The binder covers a surface of an IclR family transcriptional regulator domain-containing protein from an unclassified Streptomyces, where two helical stretches meet neighbouring strands and loops. The surface is largely nonpolar, with charged residues around it. The binder is a nanobody (VHH) of 116 residues. Every structure and every binding outcome here comes from computation rather than experiment.

Target sequence, which may be a single domain of the protein: MGSRMFRLGLGWQPLPGTLALARGPVRELSRATGATVGIFVLREGRTLTAGTVPGELDAVTPMRAGMTFPWTTAAGKILVAGAPDSLPLDPPSRAWAREAARIRETGFALDRQEVMDGVCCVAVPLRGRGGAVVAALGALVDPDRPLPSLAASVVRTGKVISAAMQRRPGS

Starting nanobody: EVQLVESGGGQVETGGSLRLSCQASGSLSSFAIVAWFRQRPGKEREFVATIDIDDGIATYGSSVKGRFTISRDNAKSTVYLQMNSLKPEDTAVYYCYAIGYYLESWGQGTQVTVSS

Here is the predicted structure of the unmutated complex.
Amino acid sequence: MGSRMFRLGLGWQPLPGTLALARGPVRELSRATGATVGIFVLREGRTLTAGTVPGELDAVTPMRAGMTFPWTTAAGKILVAGAPDSLPLDPPSRAWAREAARIRETGFALDRQEVMDGVCCVAVPLRGRGGAVVAALGALVDPDRPLPSLAASVVRTGKVISAAMQRRPGS
Amino acid sequence: EVQLVESGGGQVETGGSLRLSCQASGSLSSFAIVAWFRQRPGKEREFVATIDIDDGIATYGSSVKGRFTISRDNAKSTVYLQMNSLKPEDTAVYYCYAIGYYLESWGQGTQVTVSS
């Protein structure tokens, strides 16, 4: 057993604690919006689904913990922008550097069918103590959904979870 | 704090056009999305149109698609709503809304009245 957990923006302790703190808010977000909602981390250069609550899209596009996606998903972009040394982007493209700076400025990423037809995603950071991005909160809906109200709900939920993570000591 | 100020509302006859403006007191780059909502008399506020500030891609509510166009001018920190082929049911207070993770703002609204 020589495998080492690489840096995911979460240490061993914060990920289980993050999922526990997130469970209630994530279920409420999914119930209120109908979105599939997930908590995502970066692992081995890919977006890893740490946990989900199924929404309306789940019948067509199931999402489950353990599934991985390219880092260029909305959630992956949040994670990479928050921890630029997490991927060996050497040298980073000028296009990505500009996009990452805007994501850090807005705290927000969108994916309009860039990874999967029929799926749009809104993602925001989940921040631990010191403001470090430890995970991403993502909500997945069909392309016909008006994004501004979804975005407002996702931002509000992300702030609730982050505030809880910042107040609670790791266990 | 970024304030949003709508302008360009007024009274117009059926079939006419108006252009609404939403000017931000700071840079639009602090927002991910800007949108227009409206509240018709006796109705709940409803979605009209939205624009992604980064790439300019827009989407529309079904009742206005093909008649309204949202656009932005980042240099002027302004988002526009061009409203064509106006109908009496377009009579409403139109609100500008902008959101990013760190900033969320509503304008105070501008009245549009479409007479028959």

Numbering is sequential along each chain and follows no antibody scheme. In the starting model, binder I33, A35, F37, F47, T50 and Y97 gather around target P148. In CDR2, D52 and D54 form salt bridges with target R112 and R102. In CDR3, I99 rests on target A151 and A152, while Y101 and Y102 lie against the turn at target T106 and G107. Each candidate carries one swap in the nanobody and is compared with the parent, the best design up to that point.

Candidate I33N, in CDR1, has a far lower predicted affinity than the parent. The isoleucine packs against target F108, L110 and P148, whereas the asparagine variant yields no reliable model of the complex. An amide probably fares badly among these nonpolar residues because it gives up water without gaining hydrogen-bond partners. I33 stays.

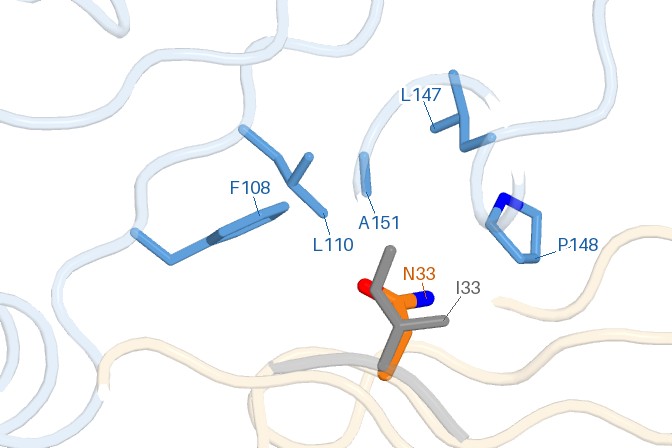
I33N overlaid on the parent's pose near target F108, L110 and P148, with the old side chain gray, the new one orange and target residues blue. Dashes in these pictures mark polar contacts in a single prediction; the text follows the consensus of the predictions, so the two can differ.

With I57E, in CDR2, the modelled bond with the target is about as strong as the parent's. The isoleucine only grazes target R112, and the glutamate lies more closely against it. Although the charges are complementary, no salt bridge appears, which may explain why the closer contact brings no gain. The swap is not kept.

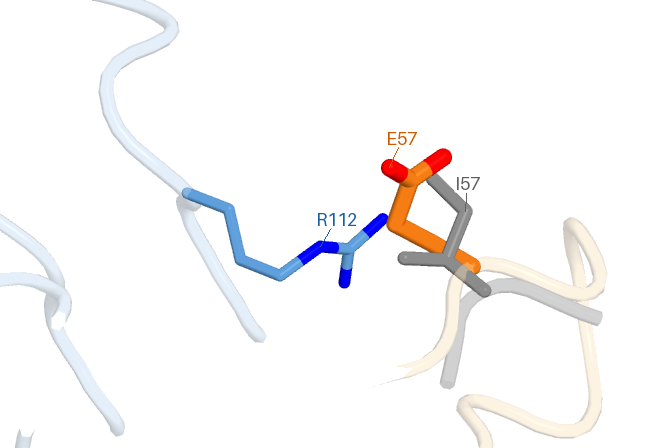
I57E beside target R112.

For Y97I, at the base of CDR3, the prediction is a large setback. The tyrosine packs on target P148, and with isoleucine no dependable pose is found. Aromatic rings stack well against proline, and a shorter, branched side chain presumably cannot supply the same flat face. The parent is unchanged.

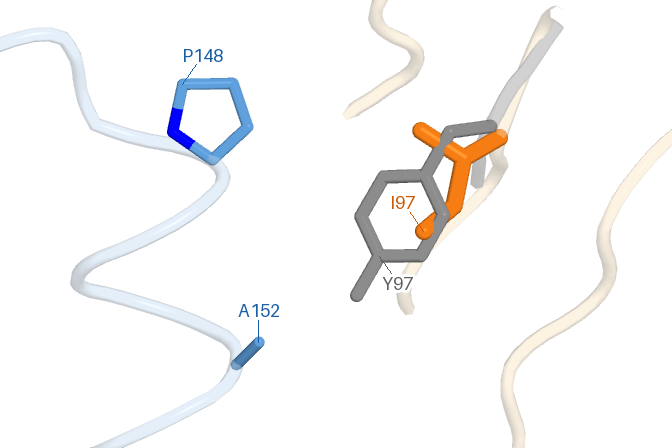
Y97I placed on the parent's pose, with target P148 and A152.

Candidate Y97R has a computed affinity far below the parent's. The complex can no longer be modelled with confidence, so nothing can be seen to replace the tyrosine's contact with target P148. Arginine has ample reach, but it likely brings a flexible, charged group to a spot suited to a nonpolar ring. It is discarded.

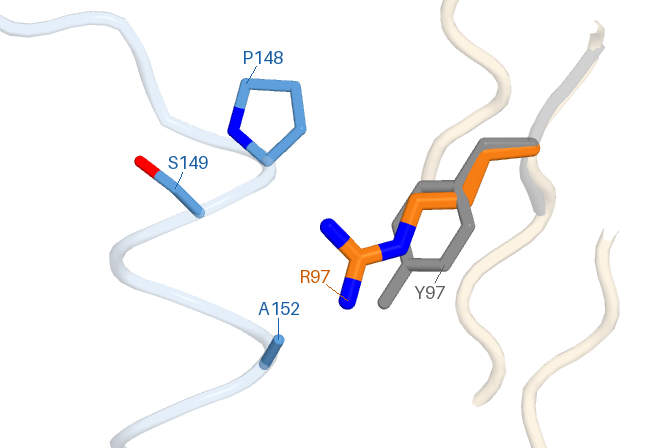
Y97R superimposed on the parent's pose, with target P148, S149 and A152.

In the Y97H variant, binding is predicted to be much weaker than in the parent. Histidine keeps an aromatic ring where tyrosine meets target P148, yet no trustworthy pose results. Its ring is smaller and more polar, which suggests that size and hydrophobicity matter here as well as flatness. Y97 is retained.

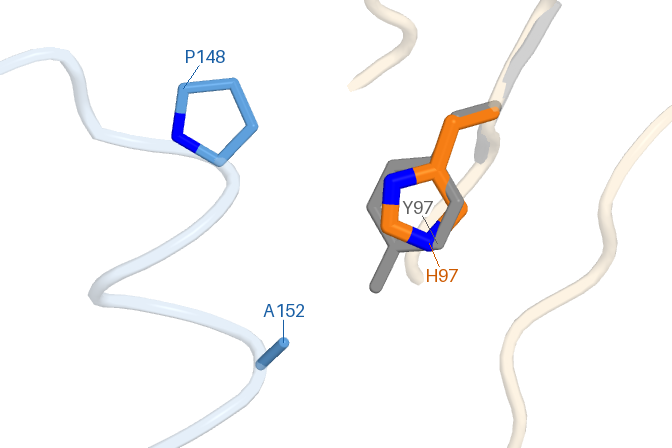
Y97H set on the parent's pose near target P148 and A152.

G100D, in CDR3, amounts to a large predicted loss. The glycine makes only marginal contact with target T106 and V155, and the aspartate variant has no credible pose. A carboxylate here may be crowded, shielded from water or repelled by nearby target E105, though these possibilities cannot be told apart. The swap is dropped.

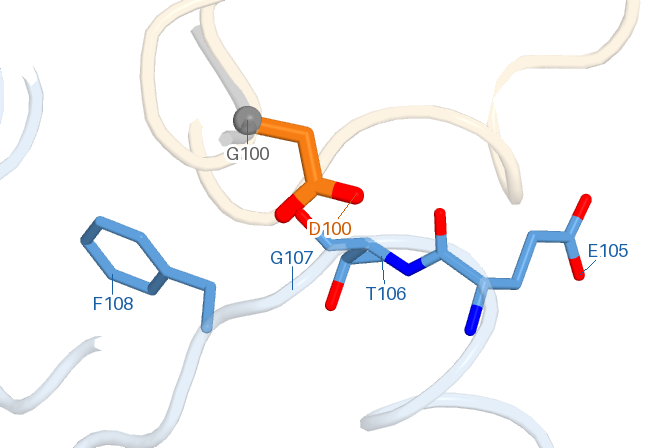
G100D laid onto the parent's pose beside target E105, T106, G107 and F108.

Candidate S30D, in CDR1, has a much lower expected affinity than the parent. The serine just brushes target E105 and T106, and with aspartate the placement of the nanobody becomes uncertain. So light a contact does not account for the loss, but repulsion between the new carboxylate and target E105 might. S30 stays.

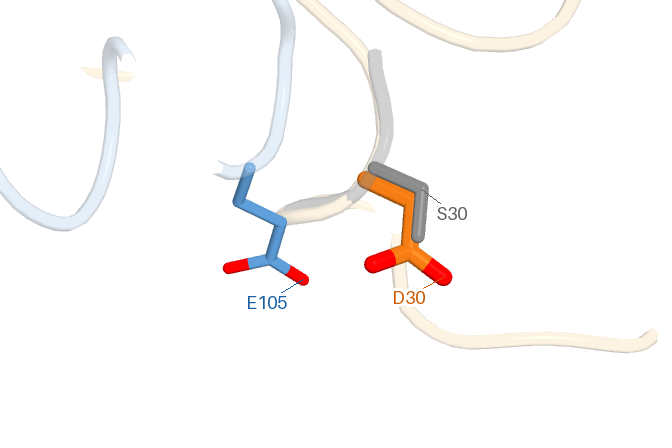
S30D overlaid on the parent's pose next to target E105.

With D52E, in CDR2, predicted binding matches the parent's fairly closely. The aspartate packs against target R112 and forms a salt bridge with it. The longer glutamate preserves the bridge but packs on target L110 instead, while binder I33 loses contact with target P148. Either acid seems able to pair with the flexible arginine, and the shifts in packing may cancel. The parent keeps D52.

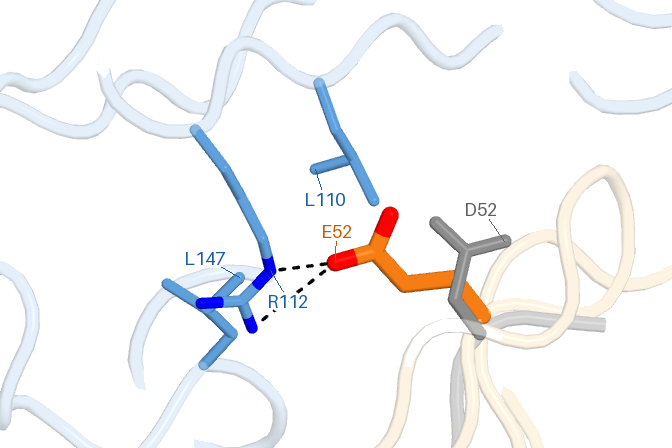
D52E with target L110, R112 and L147.

For G100S, the computed result is a large improvement. Where glycine hardly reaches the target, serine packs on target T106. Binder A32 also gains contact with that threonine, while binder Y101 loses its packing on target V155. A small, uncharged side chain plausibly fills a space that does not suit aspartate, and replacing glycine may also steady CDR3. This candidate becomes the parent.

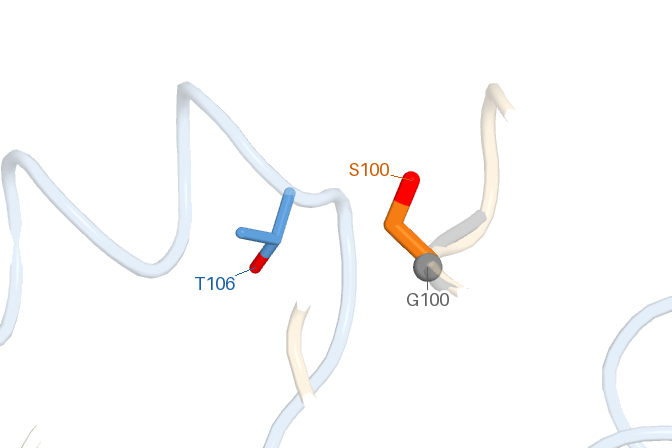
G100S against target T106.

Candidate A32V, in CDR1, has a higher predicted affinity than its G100S parent. Alanine touches target T106 and F108, and valine keeps both while extending to target L110. Binder I99 now packs on target F108 and binder Y101 regains target V155, although binder S29 loses its hydrogen bond to target E105. Fuller nonpolar packing appears to outweigh that polar contact. The new parent carries A32V+G100S.

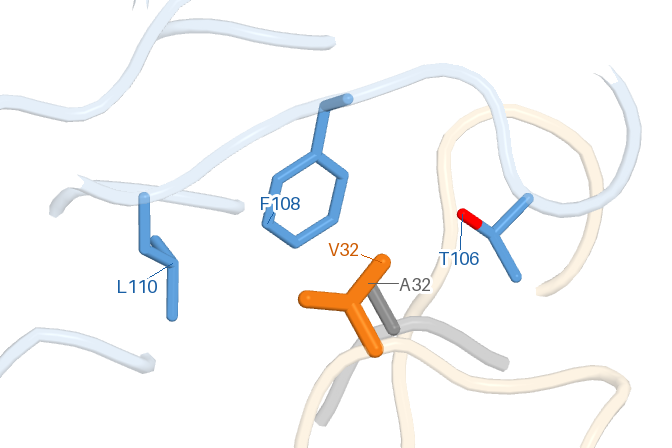
A32V with target T106, F108 and L110.

In the I99W variant, the modelled bond with the target is far weaker than the parent's. This CDR3 isoleucine sits against target F108 and A152, and tryptophan leaves the complex without a reliable pose. The indole is probably too bulky for the space between the target's phenylalanine and the helix beside it. I99 is kept.

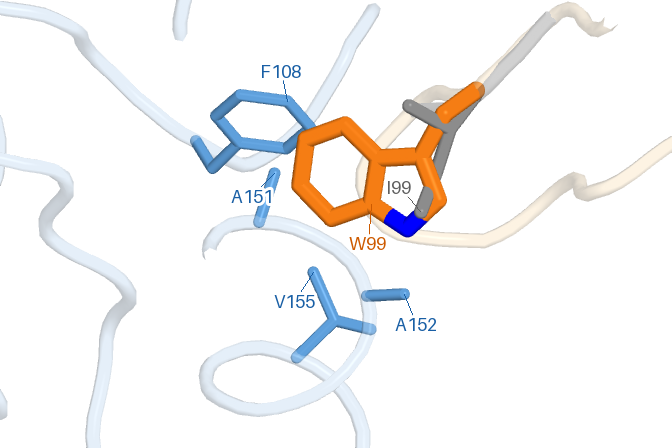
I99W placed on the parent's pose among target F108, A151, A152 and V155.

Y97F is predicted to be a neutral change. Phenylalanine packs on target P148 just as tyrosine does, so the hydroxyl seems dispensable. Taken with the results for isoleucine, arginine and histidine, this points to the six-membered aromatic ring as the useful feature. The parent retains Y97.

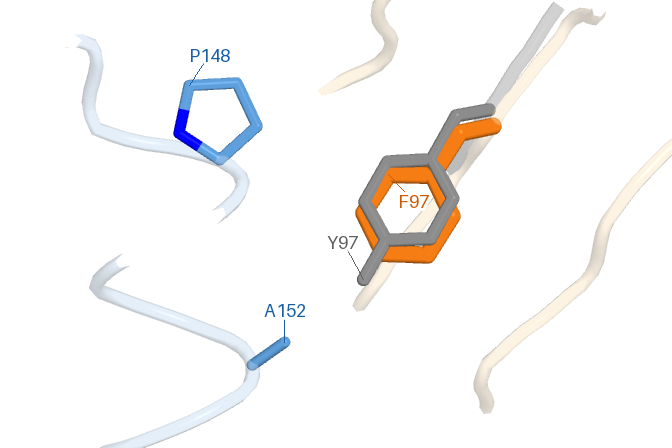
Y97F beside target P148 and A152.

Candidate Y101L, in CDR3, falls far below the parent in computed affinity. The tyrosine packs on target G107, V124, P125, V155 and K159, and backbone hydrogen bonds link this position to target T106 and K159. Leucine preserves all of this except the packing on K159. That difference alone hardly explains so large a drop, though the broad ring may fill the site more completely than leucine can. Y101 stays.

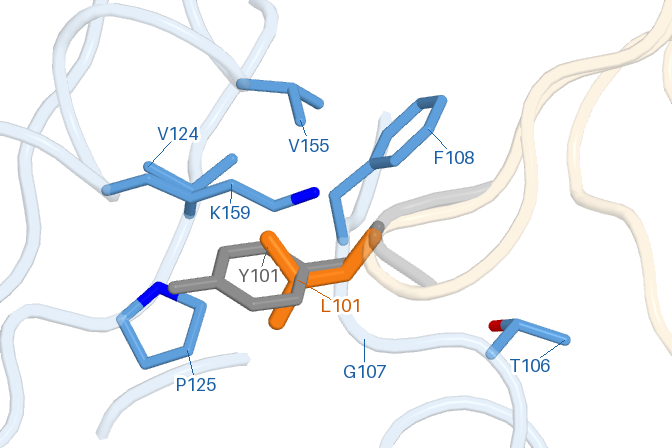
Y101L among target T106, G107, V124, P125, V155 and K159.

With I33L, binding is predicted to be stronger than in the parent. In this background the isoleucine packs only on target P148, whereas leucine also reaches target L110 and L147. Leucine branches farther from the backbone, which likely lets it fit deeper into the patch while keeping the nonpolar character that asparagine lacks. The swap is carried forward.

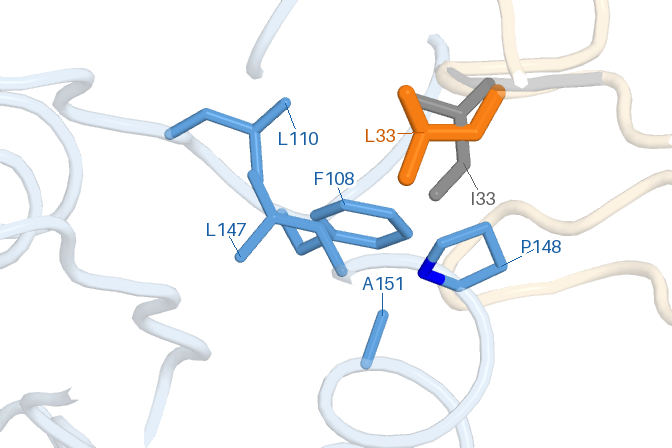
I33L with target F108, L110, L147 and P148.

For I99Y, the prediction is a large setback. Isoleucine in this parent packs on target F108, A151 and A152, and the tyrosine variant cannot be placed with confidence. As with tryptophan, a large, rigid ring seems a poor match for a space that a compact aliphatic side chain fills. The swap is not kept.

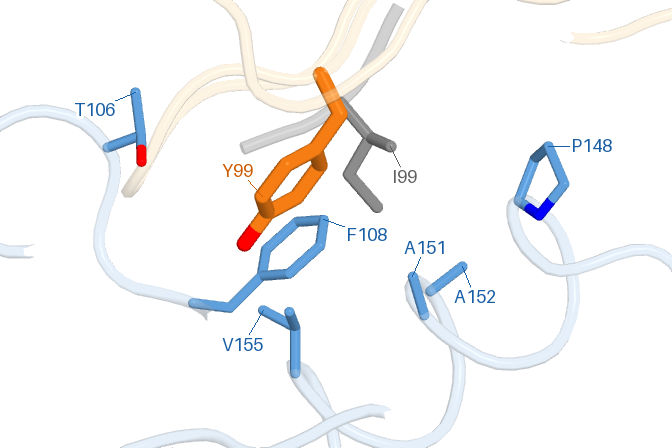
I99Y superimposed on the parent's pose near target F108, A151, A152 and V155.

The best design overall is A32V+I33L+G100S. Its predicted binding is far better than that of the starting nanobody, and its interface is modelled with confidence.

Final nanobody: EVQLVESGGGQVETGGSLRLSCQASGSLSSFVLVAWFRQRPGKEREFVATIDIDDGIATYGSSVKGRFTISRDNAKSTVYLQMNSLKPEDTAVYYCYAISYYLESWGQGTQVTVSS

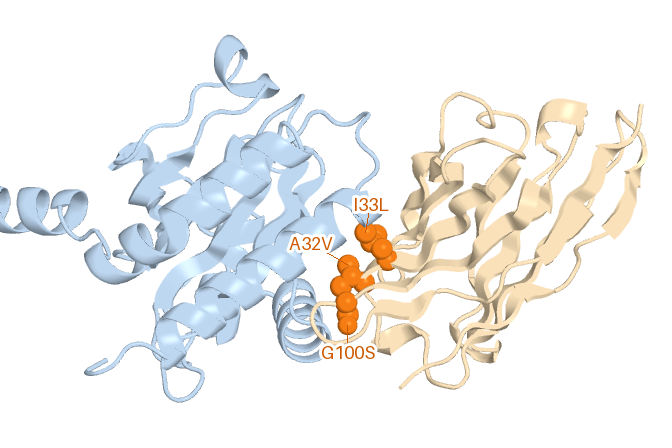
The final complex, with the target pale blue, the binder pale orange and the side chains that differ from the start shown as orange spheres.

The predictions favor a binder that closely covers the nonpolar patch formed by target F108, L110, L147 and P148. Valine at binder position 32 and leucine at 33 suit this patch, and tyrosine or phenylalanine at 97 supplies a ring against the proline. Binder A35, F37, F47 and T50 complete the enclosure of target P148, although none of them is varied here. In CDR3, the models prefer a compact isoleucine at 99 against target F108, A151 and A152, a small serine at 100 against target T106, and tyrosine at 101 among target V124, P125, V155 and K159.

Around the edge, binder D52 and D55 pair with target R112 and binder D54 with target R102 in the final model. Glutamate at binder position 52 or 57 is tolerated without predicted gain. The predictions argue against a polar amide at binder position 33, aspartate at 30 or 100 near target E105, and bulky aromatics at 99. They also disfavor giving up the six-membered ring at 97 or replacing the tyrosine at 101 with leucine. What they reward is modest, well-fitted additions of packing beside the existing aromatic contacts.